Target, a *Tumebacillus* nucleotidyl transferase of the AbiEii/AbiGii toxin family (possibly a single domain): MLDGALLSIAKAFTNQEIIWGVGGSRLLLAHGIVHEARDLDLLIAESSVLHADRVLQTLGAGGVGVVKAPFCSRYFAQYRVQHADVDLIGGYRIAHEAGVYEQAFSAASLSGSILLDRTEIPLSALEDWYVTYQLYPAKAEKAAQIEAYFVKNGSRRPELLRRALQGELPERVRVRIQRLLVQLS

Starting design, a 68-residue minibinder: YEEEYELAEELLAELPDEELREEKREMWDRQMEPVGEQDDPEFRREQFEYYFDLFVEEVRELIEEEAQ

The predicted pose of the binder on its target:
Amino acid sequence: MLDGALLSIAKAFTNQEIIWGVGGSRLLLAHGIVHEARDLDLLIAESSVLHADRVLQTLGAGGVGVVKAPFCSRYFAQYRVQHADVDLIGGYRIAHEAGVYEQAFSAASLSGSILLDRTEIPLSALEDWYVTYQLYPAKAEKAAQIEAYFVKNGSRRPELLRRALQGELPERVRVRIQRLLVQLS
Amino acid sequence: YEEEYELAEELLAELPDEELREEKREMWDRQMEPVGEQDDPEFRREQFEYYFDLFVEEVRELIEEEAQ
């Protein structure tokens, strides 16, 4: 469990006008889709990146990192906080066989929260991660797990799936999203 | 990038606090090291411009705050 580091981050970000949300495996864990998370993936609005970096520098070592293909995100930083690896991603972008998919993050991208020791932890949306996990081959199993979750429980933010369809997606991903939206309607 | 580096140095020199100047110079150096390590020249240029704009925006705000 990475929750000590996550709590420290959330406390430090509270009341700082930082627009962020937990993603990756910790988000999936929050929904019971996976049974463990080994690192933290934080999505952040581009307007918040410098403020968030200043705060994270007080909590652990790190900073701007090298973005590896197929990712081409505008802002990428890595930190080590209380022995946890933390990725901070702003202006998410990933190259794929049909172009480049860009995913903006704003307050509208948030979907729910969890409570850790009386601190509210904002969550990013499963819908956005469902889309992005389809663009990175190593994450195909996680995309399938999220899809199964949606088939069983529905989607809280189907408009985010429709937003993704406005982006530059490979046809295989576009068709998969469209099919899911039909199933859920 | 020579013009961008010159502007960065000019802006740092406008900060009156020596400790703050050193802090922001270190920030610039830390940001630009990984940018220089990107393999794709087009993406490298894009990242340089993005981080340069962020740096300029932050330092200009600090200059305005110190002048008040």

The target site had a helical side, including Glu46, Leu50, Asp53, Arg54 and Gln57. Beside it lay strands and loops carrying Val64, Gly65, Val66, Val67, Cys72, Arg74, Tyr75 and Arg93. The binder faced the site with its second and third helices. Every structure and binding effect described here was predicted by computation, not measured.

## Round 1

Q31L/Y50F replaced binder Gln31, which lay against target Val64, and Tyr50, which hydrogen-bonded to target Glu46 and touched Arg74 and Tyr75. Predicted binding was essentially unchanged, and the starting design was retained.

Leu31 moved onto target Leu50, as did binder Met27. Phe50 still touched target Glu46 and Arg74, but lacked the hydroxyl needed for the hydrogen bond. Binder Tyr51 also lost its bond to the backbone of target Phe76. The added nonpolar packing may have offset these losses.

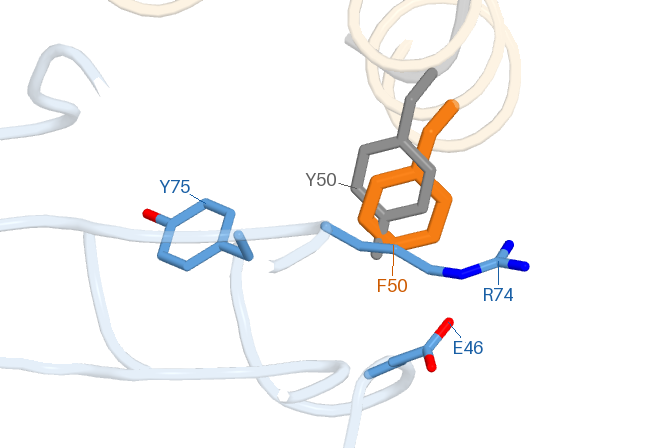
Y50F beside target Glu46, Arg74 and Tyr75, with the old side chain gray, the new one orange and target residues blue. These views use one predicted model apiece and draw its polar contacts as dashes; only those that persist from model to model count as bonds in the text.

## Round 2

K24S removed a binder lysine that sat near the similarly charged target Arg54. The variant scored below the starting design and was dropped.

It could not be placed reliably on the target. Relieving charge repulsion would ordinarily be expected to help, so the contacts left this result unexplained.

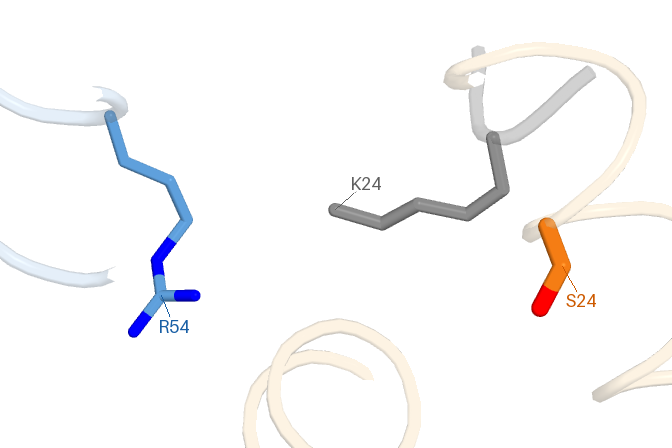
K24S near target Arg54, with the variant laid onto the earlier design's pose.

## Round 3

Q38N shortened a binder loop residue that grazed target Gly65, Val66 and Val67. The substitution was predicted to weaken binding and was not kept.

The binding geometry became uncertain. Asparagine has the same amide as glutamine on a chain one carbon shorter, so reach may have mattered here.

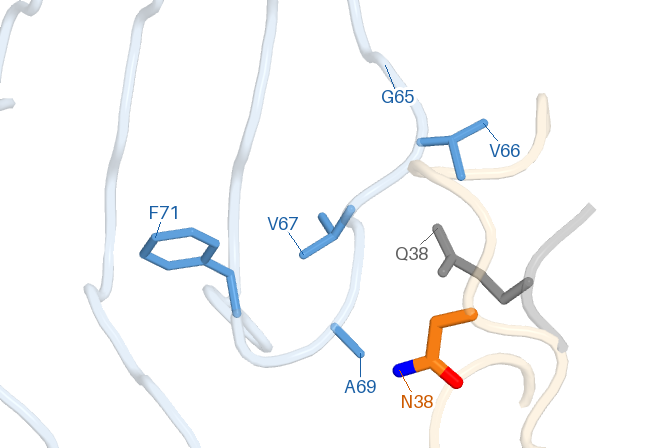
Q38N near target Gly65, Val66 and Val67, superimposed on the earlier design's pose.

## Round 4

M27Q/Q31L/Y50F repeated the substitutions of round 1, at the positions facing target Val64 and Glu46, and also replaced binder Met27, which had no persistent target contact. Predicted binding was stronger, and this became the best design so far.

Gln27 rested on target Leu50 and hydrogen-bonded both to its backbone and to Asp53. Leu31 and Phe50 behaved as in round 1, while binder Glu23 came against target Arg54. Since only M27Q separated the two variants, it accounted for the gain in this background, probably because its amide formed bonds that methionine could not.

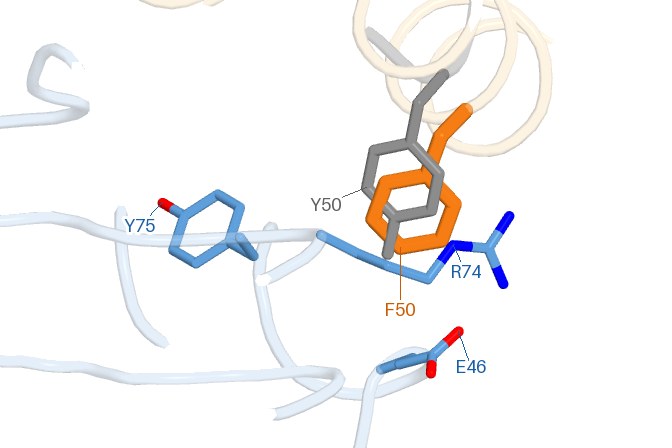
Y50F, one of this round's substitutions, with target Glu46, Arg74 and Tyr75.

## Round 5

Q38W put a large aromatic ring in place of the binder's loop glutamine, which now lay against target Val66. By the score, the variant was far inferior to the best design so far, and it was discarded.

No dependable pose emerged. With both a shorter and a bulkier residue faring poorly, the position seemed to suit glutamine's slender, flexible side chain.

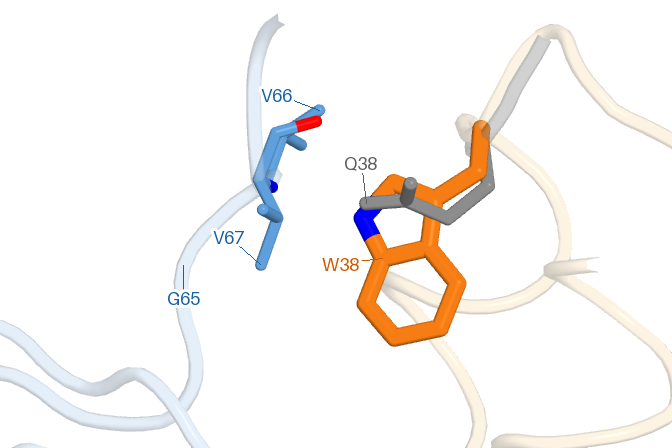
Q38W beside target Gly65, Val66 and Val67.

## Round 6

R30Y/L31V/F50L altered three binder residues. Arg30 formed a salt bridge with target Asp53 and touched Gln57, Leu31 covered target Leu50, and Phe50 met target Glu46 and Arg74. Predicted binding was much weaker, and none of the substitutions was carried forward.

The model found no convincing arrangement of the complex. Loss of the positive charge or shrinkage of either hydrophobic side chain could have been responsible.

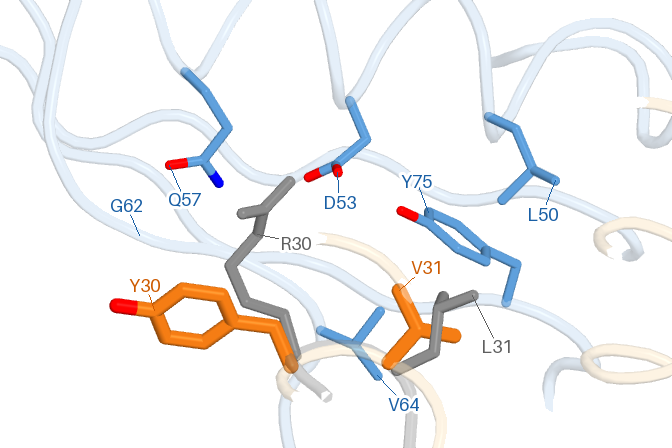
R30Y and L31V near target Leu50, Asp53, Gln57 and Val64, laid onto the earlier design's pose.

## Round 7

Q27A/E46D/F50Y removed the amide bonded to target Leu50 and Asp53, shortened binder Glu46, which paired with target Arg93, and restored the hydroxyl to the ring facing target Glu46 and Arg74. The variant scored far below the best design so far and was set aside.

Its placement was unreliable. Tyrosine had been tolerated at position 50 in the starting design, so the lost amide and shortened acid were likelier causes, although neither was tested alone.

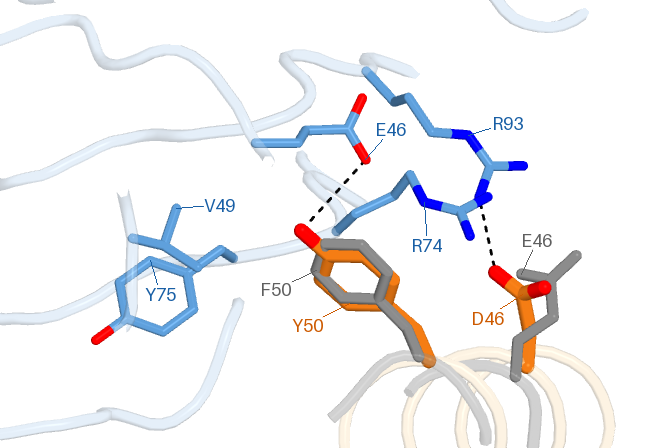
F50Y and E46D with target Glu46, Arg74, Tyr75 and Arg93.

## Round 8

R30W/F43V/L54N replaced the arginine paired with target Asp53, the phenylalanine lying on target Val67 and Cys72, and the leucine against target Leu50. The combination was predicted to weaken binding greatly and was rejected.

Again, the pose was poorly defined. The variant gave up a charge pair, trimmed one hydrophobic side chain and made another polar, and these effects could not be separated.

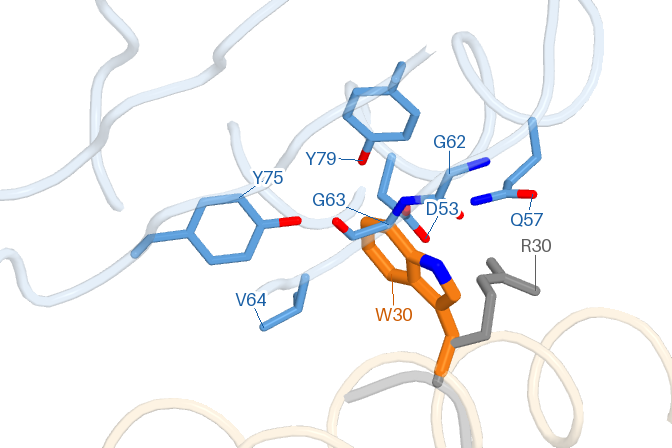
R30W near target Asp53, Gln57 and Val64, superimposed on the earlier design's pose.

## Round 9

P34A replaced a proline in the binder's second helix that touched target Val64 and Gly65. Predicted binding was much stronger, making this the best design so far.

Ala34 kept only the Val64 contact, but binder Leu31 now reached Val64 too, and binder Glu58 regained a salt bridge with target Arg54. Proline cannot donate a backbone hydrogen bond and tends to distort helices. Alanine may therefore have let the helix settle more closely against the target.

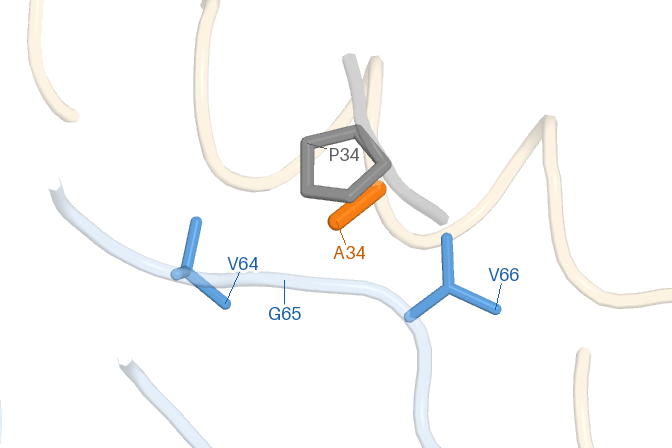
P34A with target Val64, Gly65 and Val66.

## Round 10

K24S/L62M changed two binder residues near target Arg54: the lysine that shared its charge and a leucine that only brushed it. The pair scored above the best design so far and was adopted.

Ser24 hydrogen-bonded to Arg54, and the longer Met62 lay against it. Binder Gln27 gained a hydrogen bond to the same arginine, and both Gln27 and Glu58 packed against it, although Glu23 lost a salt bridge there. Enclosing the arginine without a competing positive charge plausibly helped. However, K24S alone had scored lower in round 2, so any benefit from it apparently depended on Met62 or the intervening substitutions.

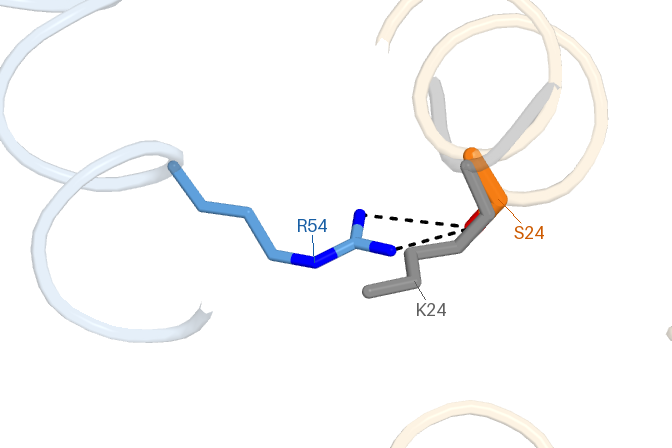
K24S beside target Arg54.

## Round 11

E37R/E58M replaced binder Glu37, which touched target Val66, and Glu58, which lay against target Leu50, His51 and Arg54 and formed a salt bridge with the last. The variant scored about level with the best design so far and was not retained.

Both new side chains kept the packing of the old ones, but the salt bridge disappeared. Binder Gln38 gained contact with target Val66, while Leu31 left target Val64 and Tyr51 lost a bond to the backbone of target Arg74. Neither acidic charge appeared essential, though opposing effects might have cancelled.

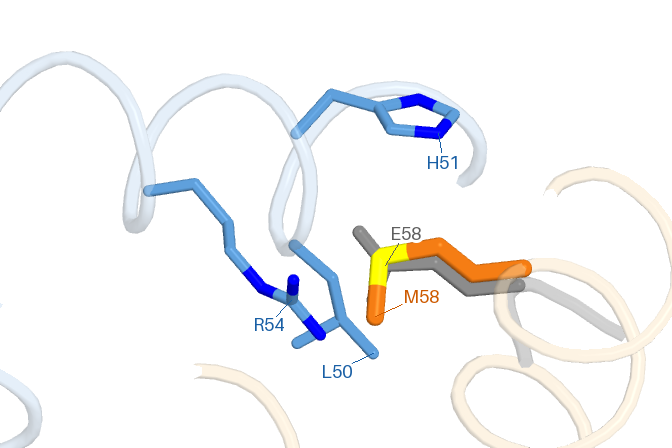
E58M with target Leu50, His51 and Arg54.

## Round 12

E26A/E58L replaced binder Glu26, which had no lasting target contact, and the same Glu58 beside target Leu50, His51 and Arg54. This variant was superior by the score and became the best design so far.

Ala26 stayed clear of the target, Leu58 touched only target Leu50, and binder Gln38 gained a hydrogen bond to the backbone of target Val67. Leucine may have suited the nonpolar Leu50 well enough to outweigh the lost salt bridge, although methionine had brought no net gain in round 11. Alanine could also have stabilized its helix, so credit could not be assigned to either substitution.

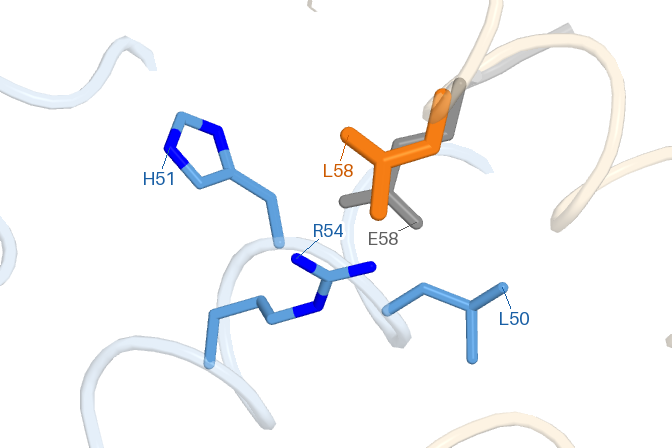
E58L with target Leu50, His51 and Arg54.

## Round 13

E19A removed a charge from the binder's second helix, at a position without sustained target contact. Predicted binding barely moved, and the substitution was not kept.

Ala19 also stayed off the target. Binder Glu23 regained its salt bridge with target Arg54, to no evident benefit.

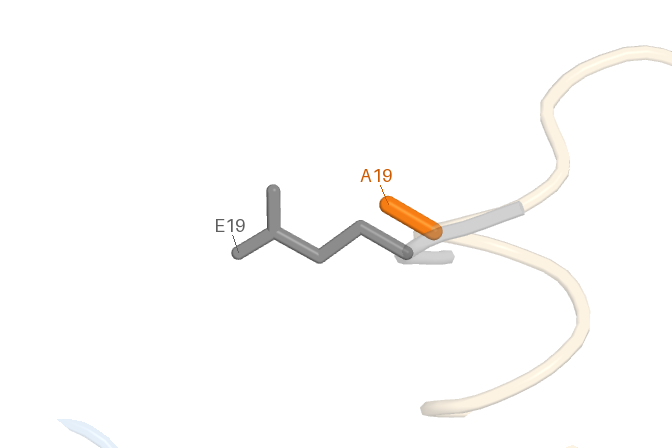
E19A, with no target residue close enough to be drawn.

## Round 14

E42D shortened an acidic residue in the binder's third helix that did not engage the target. The variant scored on a par with the best design so far, which was retained.

Asp42 preserved the charge and added no contact, probably leaving the interface undisturbed.

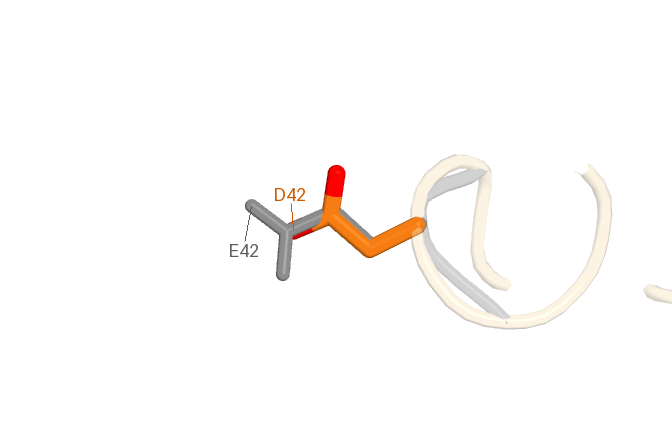
E42D, with no target residue near enough to show.

## Round 15

V56A trimmed a valine in the binder's third helix that lay outside the interface. It had little effect on predicted binding and was not adopted.

Ala56 likewise made no stable target contact, and the helix seemed to tolerate the smaller side chain.

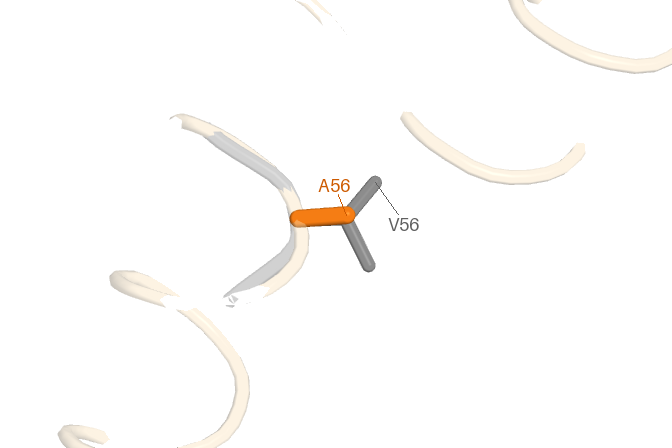
V56A, too far from the target for any of its residues to be drawn.

## Round 16

E33G/E64A replaced glutamates in the binder's second and third helices, neither in regular contact with the target. By the score the variant was equivalent, so the best design so far stood.

Neither new residue engaged the target. Glycine can loosen a helix, but no net cost was apparent.

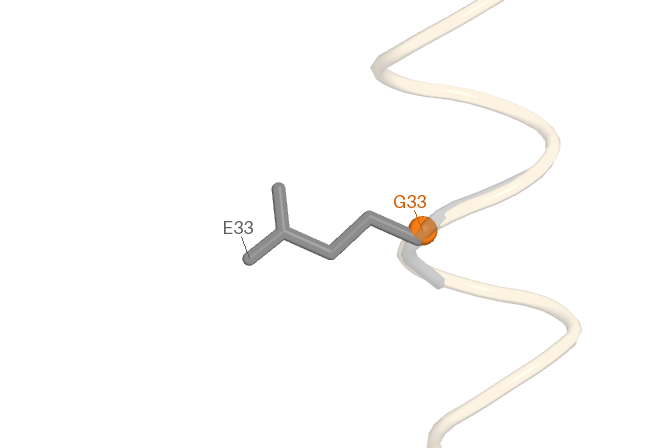
E33G, with no target residue within drawing range.

## Round 17

L7I/E49Q exchanged a leucine in the binder's first helix for its isomer and neutralized a glutamate in the third, both outside the interface. Predicted binding remained about the same, and the pair was not carried forward.

Ile7 and Gln49 formed no lasting target contacts, which probably explained the small effect.

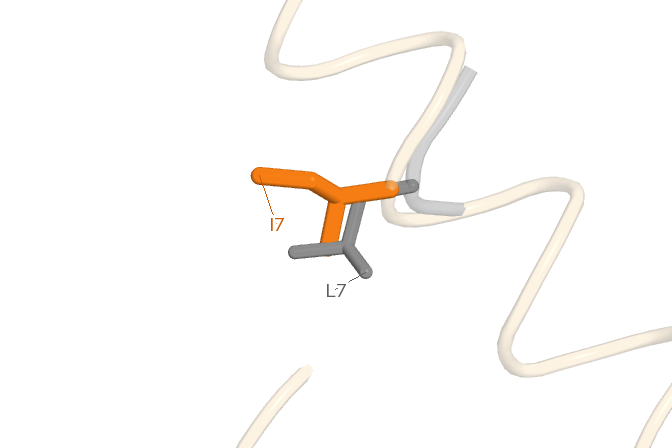
L7I, with no target residue close enough to appear.

## Final design

The best design overall came from round 12: YEEEYELAEELLAELPDEELREESRAQWDRLMEAVGEQDDPEFRREQFEFYFDLFVELVREMIEEEAQ

It carried K24S/E26A/M27Q/Q31L/P34A/Y50F/E58L/L62M, scored far above the starting design and had a confidently predicted interface.

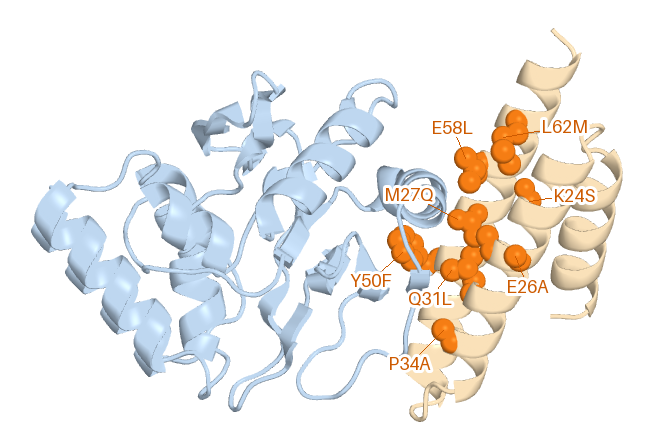
The final complex, with the target pale blue, the binder pale orange and side chains that differ from the start as orange spheres.

The predictions favored nonpolar cover for target Leu50 and Val64, supplied by binder Leu31, Leu54 and Leu58, with alanine rather than proline at position 34. Aromatic residues extended the interface: Phe43 on target Val67 and Cys72, Phe50 on target Glu46 and Arg74, and Tyr51 on target Val64 and Tyr75.

Around these, the favored design placed long polar side chains. Binder Gln27 bonded to target Asp53, Arg54 and the Leu50 backbone, and Gln38 to the Val67 backbone. Binder Arg30 and Glu46 paired with target Asp53 and Arg93, respectively. Target Arg54 was flanked by the neutral Ser24 and Met62, a pairing that helped in the later background, and did not appear to need a salt bridge.

The predictions argued against asparagine or tryptophan at binder position 38. They also disfavored combinations that removed Gln27 or Arg30 while shortening other interface side chains, though the individual costs were unresolved. Variants altered only away from the interface offered no predicted gain.